# Reading a MESH1 Binder, Edit by Edit

The target is MESH1, guanosine-3',5'-bis(diphosphate) 3'-pyrophosphohydrolase, an enzyme that hydrolyses the signalling nucleotide ppGpp. Structures and binding effects alike are computed by a model here; none has been measured.

Target sequence: MFIITSIFLSTGVARILTAEGGISDPIVLQAALLHDTVEDTETSFEELEKEFGKAVCDIVAEVTDDKSLPKMERKRLQIEHAPHKSREAKLVKLADKLYNLRDLEKCTPQGWTETRVQEYFQWASQVVKGLRNTNENLEKELDKLFNKRNIIVES

Starting binder: PDPWEAMLFFVMRLLGRILRKVRDSEDSEEAFESARKILIRFMKALEQLREEVEAAEAREADR

Modelled complex:
């Protein structure tokens, strides 16, 4: 069940990059398709590098959280590290946030309050602040979502 | 190598690993059907992605 969701969601991120972001770089698109595999499966970075090469593997590594850390720390680090990611990793992260925020608007996760949903959008806006000046179309789509929730985005 | 074909083979291997882990469970038949459906959907998504990339490259070449 969880693996089904993870694999299908990764195609959505890649489709956002092509259809809305205008991205045709196969290295970026492969990284987008693979971005949750280490986090959600028993796949290692060594396996990814062997199968897809270092360039793809490095991007996946940039967008993969360290699950040995507490959730609050992982979220804080996404904000802190966002401005220092490669352009390719920033593209994947922008598309990933856009996909997840759209999904969150369509279906509130079980047990989430509206306050928790709003807090997630606020956190996502802080991560996106570090990803600015990367892709105008994706950033504009994200800003529509933030504006709808009265989240002030500063450029 | 074709990056889309490599991606398809990789996903097939991931599904195979999962199916082997659940082979002994009472839900193995349901897991196999779910994996088949996932693979079909993934193949369709990859084909759409390939088409979008080719279209994007054609537009860029015309500029």

The binder is a small protein that lays two helices on the target. On helix 1, Phe10 sits among target Leu34, Thr43, Glu47, Leu48 and Phe52, while Met7 touches Gln30, Leu33, Leu34 and Phe52. Three basic residues on the same helix form salt bridges with target acids: Arg13 with Glu51, Arg17 with Glu47, and Lys21 with Glu42. On helix 2, Phe42 rests on target Ile7 and Thr11, Leu49 lies against Ala14, Arg15, Thr18 and Leu33, and Glu52 forms a salt bridge with Arg15.

Each variant below is compared with the parent, the best design so far. Try to answer each question before reading on.

## 1. R17E and A56D

Do R17E on helix 1 and A56D on helix 2 do anything to binding together? Yes, they are predicted to weaken it, so the parent stays. Arg17 had a salt bridge with target Glu47, and Glu17 has no lasting contact. Asp56 does better than Ala56, gaining a hydrogen bond to target Ser24. The likely reason for the loss is charge: an acid at 17 cannot pair with an acidic Glu47.

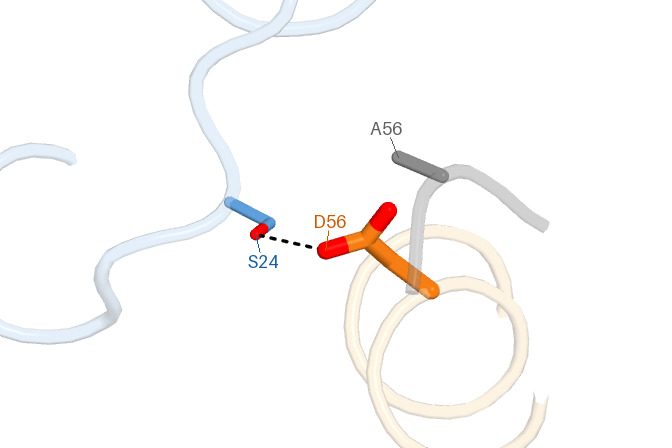
Close-up of A56D with target Ser24; the old side chain is gray, the new one orange and the target's residues blue. These views use one predicted model apiece and draw its polar contacts as dashes; the text counts only contacts that most of the models share.

## 2. F10V and I18F

Is the variant with F10V and I18F, both on helix 1, an improvement over the parent for binding MESH1? No, it is predicted to be a large step backward, and the parent stays. Phe10 filled a site lined by target Leu34, Thr43, Glu47, Leu48 and Phe52, while Ile18 only grazed Ile3. The model cannot place this variant reliably, so there are no new contacts to compare. Valine is much smaller than phenylalanine and may fill that site poorly, though I18F could share the blame.

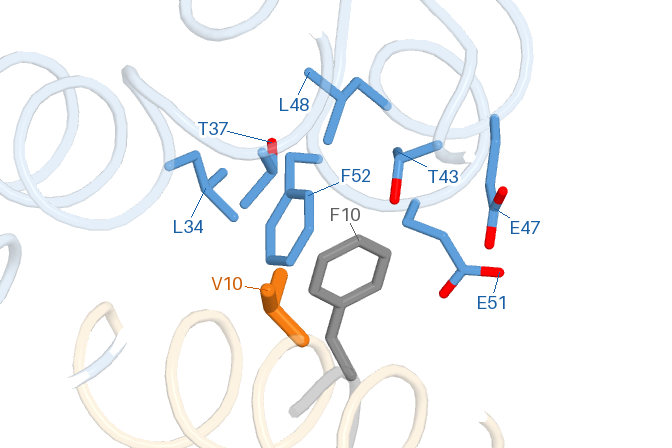
Close-up of F10V, laid onto the earlier design's pose, with target Leu34, Thr37, Thr43, Glu47, Leu48, Glu51 and Phe52.

## 3. R17H, I18L, F42N and A56R

For the variant with R17H and I18L on helix 1 and F42N and A56R on helix 2, which way does binding move? Downward: it is predicted to deteriorate, and the parent stays. His17 loses the salt bridge with target Glu47. Asn42 gives up Ile7 and Thr11 for a hydrogen bond to the backbone of Leu9. Leu18 reaches target Ile3, Ile4 and Ile7, and Arg56 bonds to the backbone of Thr18. Despite these gains the variant falls behind, perhaps because the Glu47 salt bridge is gone, but four edits arrive at once and none can be singled out.

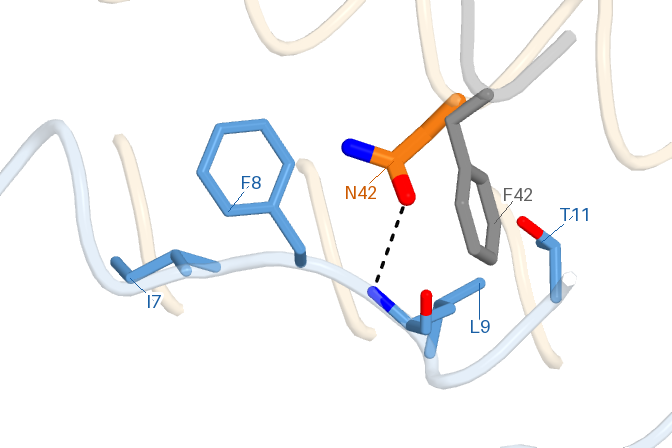
Close-up of F42N with target Ile7, Phe8, Leu9 and Thr11.

## 4. L15Y, I18A and L49V

Do L15Y and I18A on helix 1, with L49V on helix 2, do anything to binding? Yes, they are predicted to weaken it, and the parent stays. Tyr15 and Ala18 both touch target Ile4, and the unchanged Arg13 adds a salt bridge with Glu47. Val49, however, keeps only Ala14 and Arg15, losing the contacts Leu49 had with Thr18 and Leu33. The shorter side chain probably covers less of the target there, although the variant does not separate its three edits.

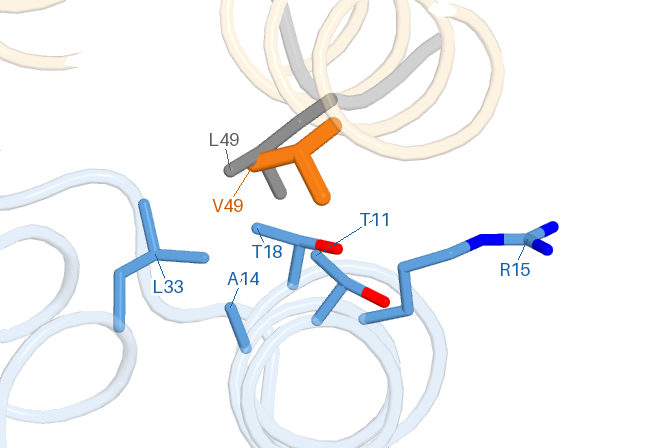
Close-up of L49V with target Thr11, Ala14, Arg15, Thr18 and Leu33.

## 5. M7Q, S34A and L49F

Is the variant with M7Q on helix 1 and S34A and L49F on helix 2 an improvement over the parent? No, it is expected to be a large step backward, and the parent stays. Met7 met target Gln30, Leu33, Leu34 and Phe52; Leu49 met Ala14, Arg15, Thr18 and Leu33; Ser34 made only a marginal contact with Ile4. The variant has no trustworthy predicted pose, so its new contacts are unknown. A polar glutamine in place of Met7 may suit the greasy part of that site poorly, but this is only one of three candidates.

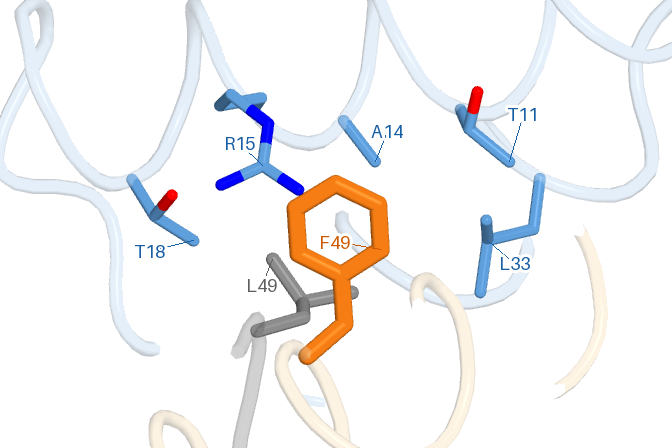
Close-up of L49F with target Thr11, Ala14, Arg15, Thr18 and Leu33.

## 6. M7V, V11Y and S34E

For the variant with M7V and V11Y on helix 1 and S34E on helix 2, which way does binding move? Upward: it is predicted to improve, and all three edits pass into the new parent. Val7 keeps target Gln30, Leu33 and Phe52 but drops Leu34. Val11 touched only Ile7, whereas Tyr11 reaches Ile7, Phe8, Leu34 and Thr37 and hydrogen-bonds to Ser10 and to the backbones of Ile7 and Leu33. Glu34 hardly meets the target. The larger, partly polar tyrosine plausibly helps, though no variant tests it alone.

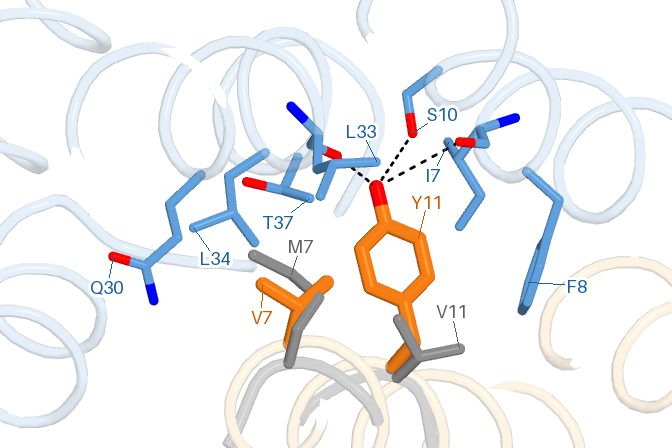
Close-up of V11Y and M7V with target Ile7, Phe8, Ser10, Gln30, Leu33, Leu34 and Thr37.

## 7. V7I, L15K, E34K and L46K

Do V7I and L15K on helix 1, with E34K and L46K on helix 2, do anything to binding? Yes, they are predicted to weaken it greatly, and the parent stays. In the parent, Val7 meets target Gln30, Leu33 and Phe52, Leu15 meets Ile4 and Phe8, and Leu46 meets Leu33. With no reliable pose for the variant, the new contacts cannot be read. Two greasy leucines become charged lysines, which is a reasonable suspect, but the effect of V7I stays hidden among the others.

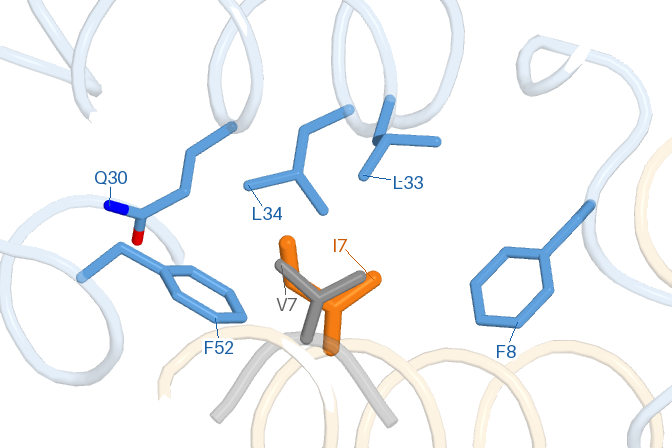
Close-up of V7I with target Phe8, Gln30, Leu33, Leu34 and Phe52.

## 8. L49Q and E52Y

Is the variant with L49Q and E52Y, both on helix 2, an improvement over the parent? No, it is predicted to be on par, so the parent stays. Gln49 loses target Arg15 and Leu33 but keeps Ala14 and Thr18, adding a hydrogen bond to Thr18. Tyr52 gives up the salt bridge with Arg15 and the hydrogen bond to Thr18, and touches Thr18 and Ala19 instead. Gains and losses may roughly cancel.

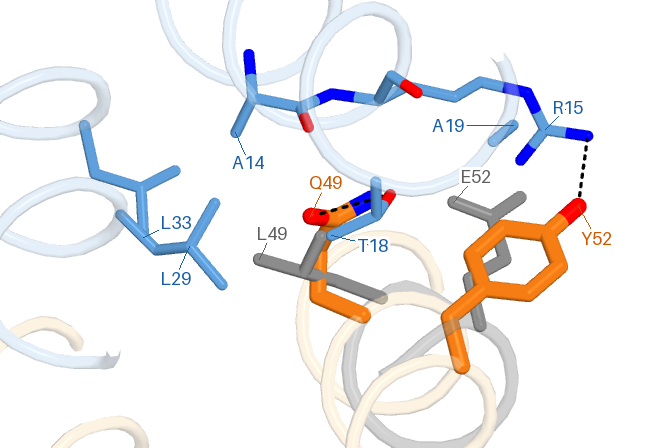
Close-up of L49Q and E52Y with target Ala14, Arg15, Thr18, Ala19, Leu29 and Leu33.

## 9. R17E, K21R, L49F and V53Y

For the variant with R17E and K21R on helix 1 and L49F and V53Y on helix 2, which way does binding move? Downward: it is predicted to deteriorate, and the parent stays. Two salt bridges vanish, Arg17 with target Glu47 and Lys21 with Glu42; Arg21 keeps its charge but only brushes Glu42. Phe49 trades Leu33 for Leu29, and Tyr53 gains Leu29 and a hydrogen bond to the backbone of Ser24. The added aromatic contacts apparently do not make up for the lost charge pairs.

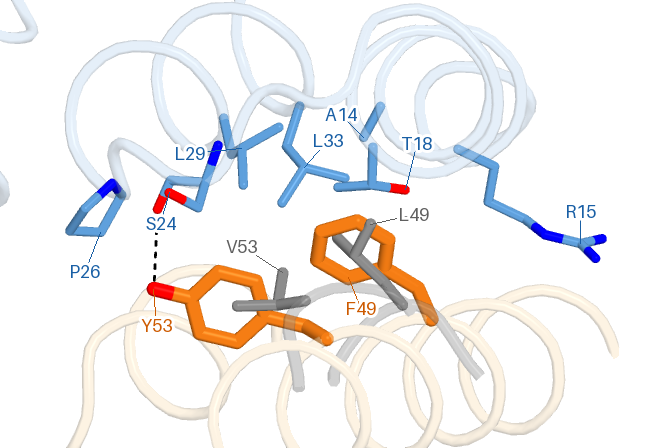
Close-up of L49F and V53Y with target Ala14, Arg15, Thr18, Ser24, Pro26, Leu29 and Leu33.

## 10. R13M, E34D, F42W and L46V

Do R13M on helix 1 and E34D, F42W and L46V on helix 2 do anything to binding? Yes, they are predicted to weaken it, and the parent stays. Met13 cannot form the salt bridge that Arg13 had with target Glu51. Val46 loses Leu33, and Trp42 touches the same Phe8 and Thr11 as Phe42. Asp34, like Glu34, has little to do with the target. The missing charge pair at 13 is a likely contributor, but it is not isolated.

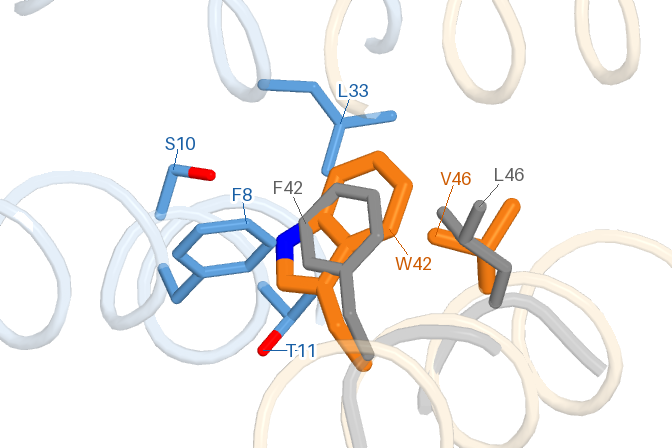
Close-up of F42W and L46V with target Phe8, Ser10, Thr11 and Leu33.

## 11. R17K and L49Q

Is the variant with R17K on helix 1 and L49Q on helix 2 an improvement over the parent? No, it is predicted to be on par, and the parent stays. Lys17 keeps the salt bridge with target Glu47. Gln49 drops its contact with Leu33 but hydrogen-bonds to Thr18 and to the backbones of Ala14 and Arg15. Lysine carries the same positive charge as arginine, which probably explains why this change at 17 is tolerated.

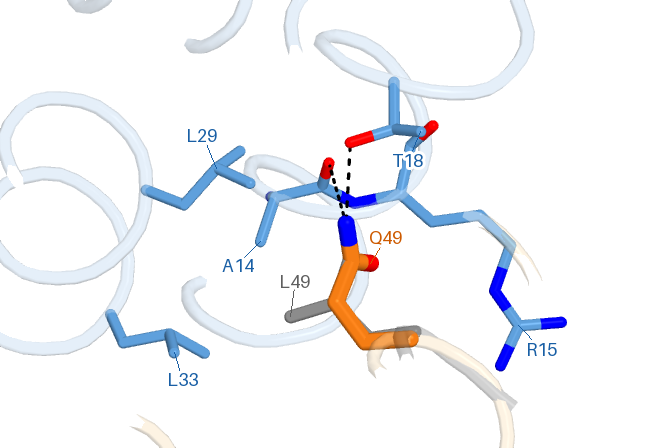
Close-up of L49Q with target Ala14, Arg15, Thr18, Leu29 and Leu33.

## 12. A6V, Y11V, A31M and A56S

For the variant with A6V and Y11V on helix 1 and A31M and A56S on helix 2, which way does binding move? Sharply downward: a large loss is predicted, and the parent stays. Val11 retains only target Ile7, without Tyr11's hydrogen bonds or its contacts with Phe8, Leu34 and Thr37. Val6 still meets Phe52, Met31 now meets Met1, and Ser56 changes little. The whole binder also shifts. Losing the tyrosine's polar group and bulk may matter most, but the edits are not separated.

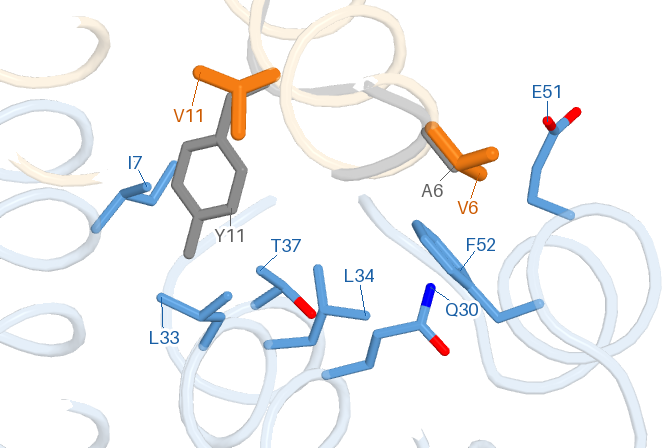
Close-up of Y11V and A6V with target Ile7, Gln30, Leu33, Leu34, Thr37, Glu51 and Phe52.

## 13. Y11G and L14H

Do Y11G and L14H, both on helix 1, do anything to binding? Yes, they are predicted to weaken it greatly, and the parent stays. Tyr11 brought its hydrogen bonds and broad contacts, and Leu14 touched target Ile7 and Thr41. The variant's pose is too uncertain to show what replaces them. Glycine has no side chain to stand in for tyrosine, which is a plausible cause, with L14H as a possible partner.

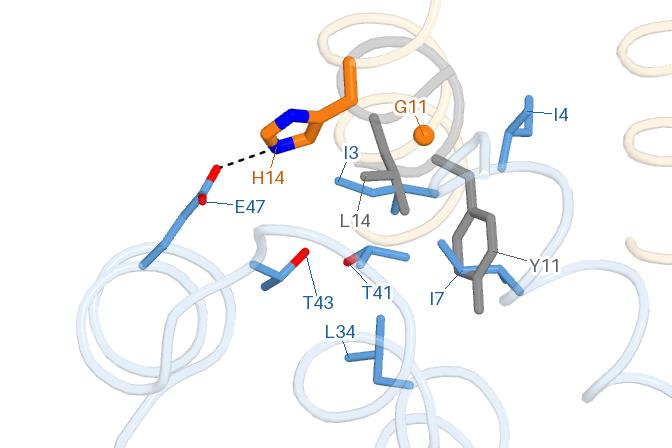
Close-up of Y11G and L14H with target Ile3, Ile4, Ile7, Leu34, Thr41, Thr43 and Glu47.

## 14. A45D and A56L

Is the variant with A45D and A56L, both on helix 2, an improvement over the parent? Yes, an improvement is predicted, and both edits pass into the new parent. Ala45 only touched target Thr11; Asp45 touches it and adds a hydrogen bond. Ala56 scarcely met Ser24, while Leu56 reaches Thr18, Gly22 and Ser24. Both new side chains extend further than alanine and find something to hold, so either or both may help.

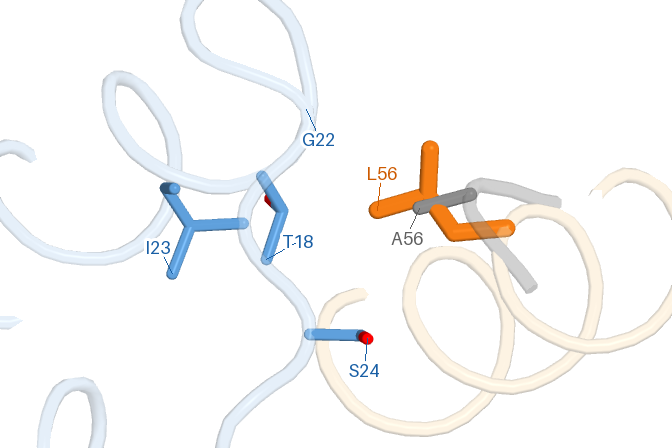
Close-up of A56L with target Thr18, Gly22, Ile23 and Ser24.

## 15. E30Y, A31I, D45W and L46W

For the variant with E30Y, A31I, D45W and L46W, all on helix 2, which way does binding move? Sharply downward: a large loss is predicted, and the parent stays. Trp45 touches target Phe8, Thr11 and Arg15 but loses Asp45's hydrogen bond to Thr11. Trp46 loses Leu33 altogether. Tyr30 and Ile31 add almost nothing. Tryptophan may simply be too bulky at 45 or 46, though the contacts alone do not account for so large a drop.

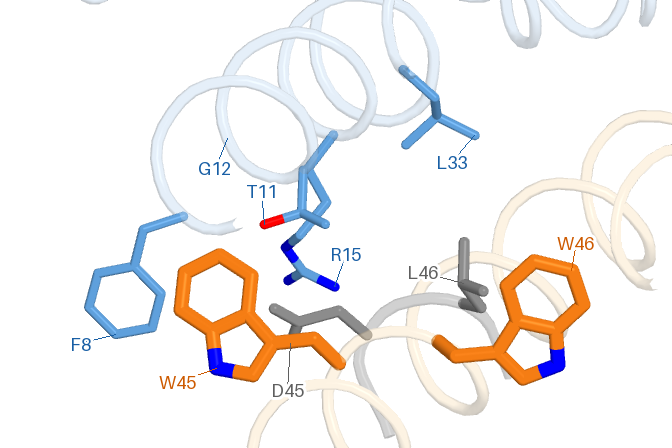
Close-up of D45W and L46W with target Phe8, Thr11, Gly12, Arg15 and Leu33.

## 16. V7E and E57D

Do V7E on helix 1 and E57D on helix 2 do anything to binding? Yes, they are predicted to weaken it greatly, and the parent stays. Glu7 still touches target Gln30, Leu33 and Phe52, and even adds Leu34. Asp57 gains a hydrogen bond to Ser24. A contact list therefore looks healthy, but the likely problem is its quality: a charged side chain now sits against greasy leucines and a phenylalanine.

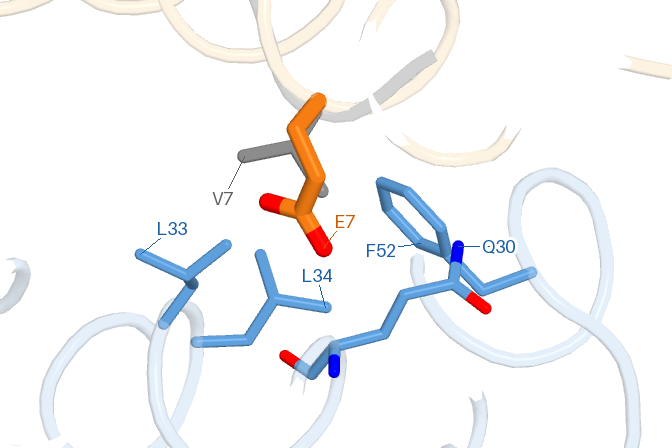
Close-up of V7E with target Gln30, Leu33, Leu34 and Phe52.

## 17. D27R, F42L, L49I and E57R

Is the variant with D27R in the loop and F42L, L49I and E57R on helix 2 an improvement over the parent? Yes, an improvement is predicted, and all four edits pass into the new parent. Arg27 gains target Phe2 and a hydrogen bond to the backbone of Met1, where Asp27 had nothing lasting. Arg57 hydrogen-bonds to the backbone of Ser24. Leu42 swaps Phe8 and Thr11 for Leu9, and Ile49 keeps Arg15 and Leu33 but loses Ala14 and Thr18. The long arginines' new bonds may drive the gain, though the four edits remain unseparated.

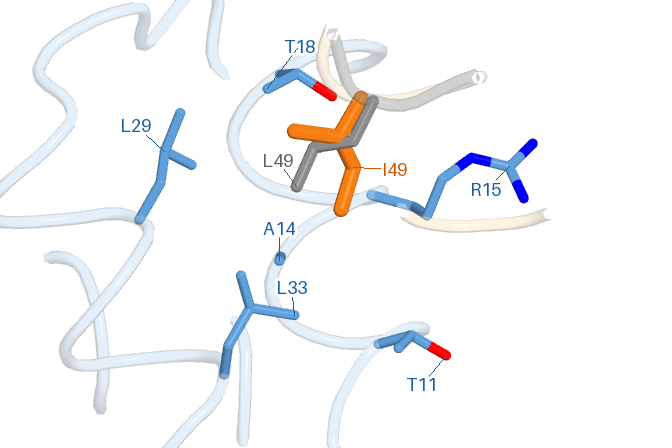
Close-up of L49I with target Thr11, Ala14, Arg15, Thr18, Leu29 and Leu33.

## 18. A6V, F10I, I38Y and E52N

For the variant with A6V and F10I on helix 1 and I38Y and E52N on helix 2, which way does binding move? Sharply downward: a large loss is predicted, and the parent stays. Ile10 keeps target Leu34 but loses Thr37, Thr43, Glu47, Leu48, Glu51 and Phe52, gaining Ile7 and Leu33. Asn52 loses the salt bridge with Arg15. Val6 and Tyr38 pick up contacts, yet the whole binder shifts. Isoleucine probably fills the Phe10 site less well, but the other edits may contribute.

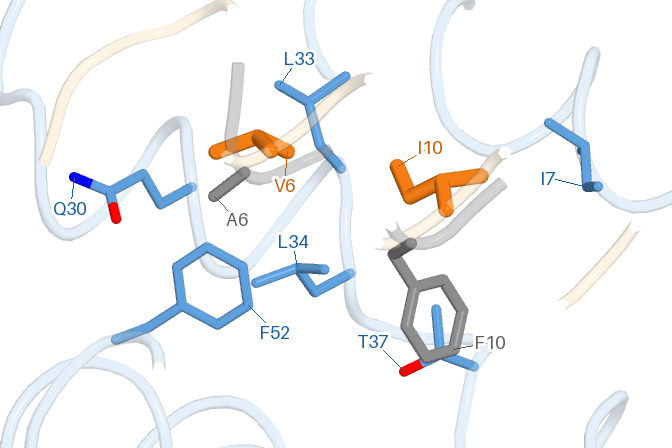
Close-up of F10I and A6V, with the old binder laid onto the new pose, and target Ile7, Gln30, Leu33, Leu34, Thr37 and Phe52.

## The best design and what MESH1 wants

The overall best is the variant from question 17, predicted to bind far better than the starting design.

Final binder: PDPWEAVLFFYMRLLGRILRKVRDSERSEEAFEEARKILIRLMKDLEQIREEVEALRAREADR

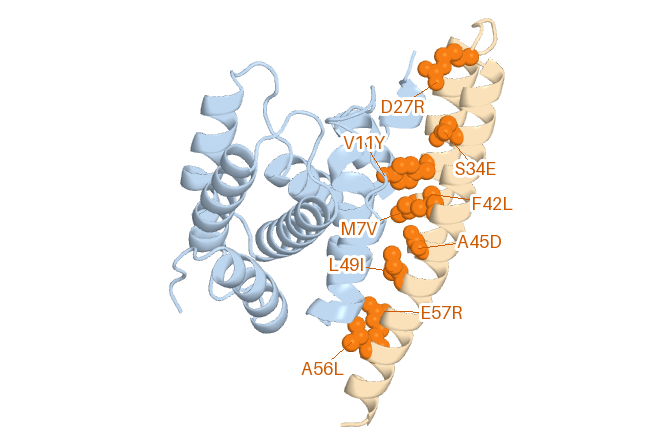
The whole final complex, with the target pale blue, the binder pale orange and the side chains that differ from the start shown as orange spheres.

The predictions favor a large aromatic at binder position 10, where phenylalanine meets target Leu34, Thr37, Thr43, Glu47, Leu48, Glu51 and Phe52. Both smaller replacements, valine and isoleucine, came with large losses, always alongside other edits. Position 7 favors a small greasy residue: valine sits in the best design, while glutamine and glutamate fell in poorly ranked variants. Position 11 favors tyrosine, since valine and glycine both accompanied large losses.

Along helix 1, positive charge suits the target's acids. Position 17 accepts arginine or lysine opposite Glu47, but variants with glutamate or histidine did worse. Arg13 opposite Glu51 and Lys21 opposite Glu42 are also worth keeping, on thinner evidence.

On helix 2, leucine looks best at 46, near target Leu33; lysine, valine and tryptophan all appeared in weaker variants. Position 49 is more forgiving, with isoleucine in the best design and glutamine on par twice. Aspartate at 45 and leucine at 56 arrived together in an improvement, as did Arg27, Leu42, Ile49 and Arg57 in another, so their separate worth is unproven. Glu52 pairs with target Arg15, though tyrosine there was tolerated alongside L49Q.

What to avoid is acid facing Glu47, charge against the greasy patch around Leu33 and Phe52, and trimming Phe10 or Tyr11. Nor should contacts simply be counted: several variants gained some and were still predicted to bind worse.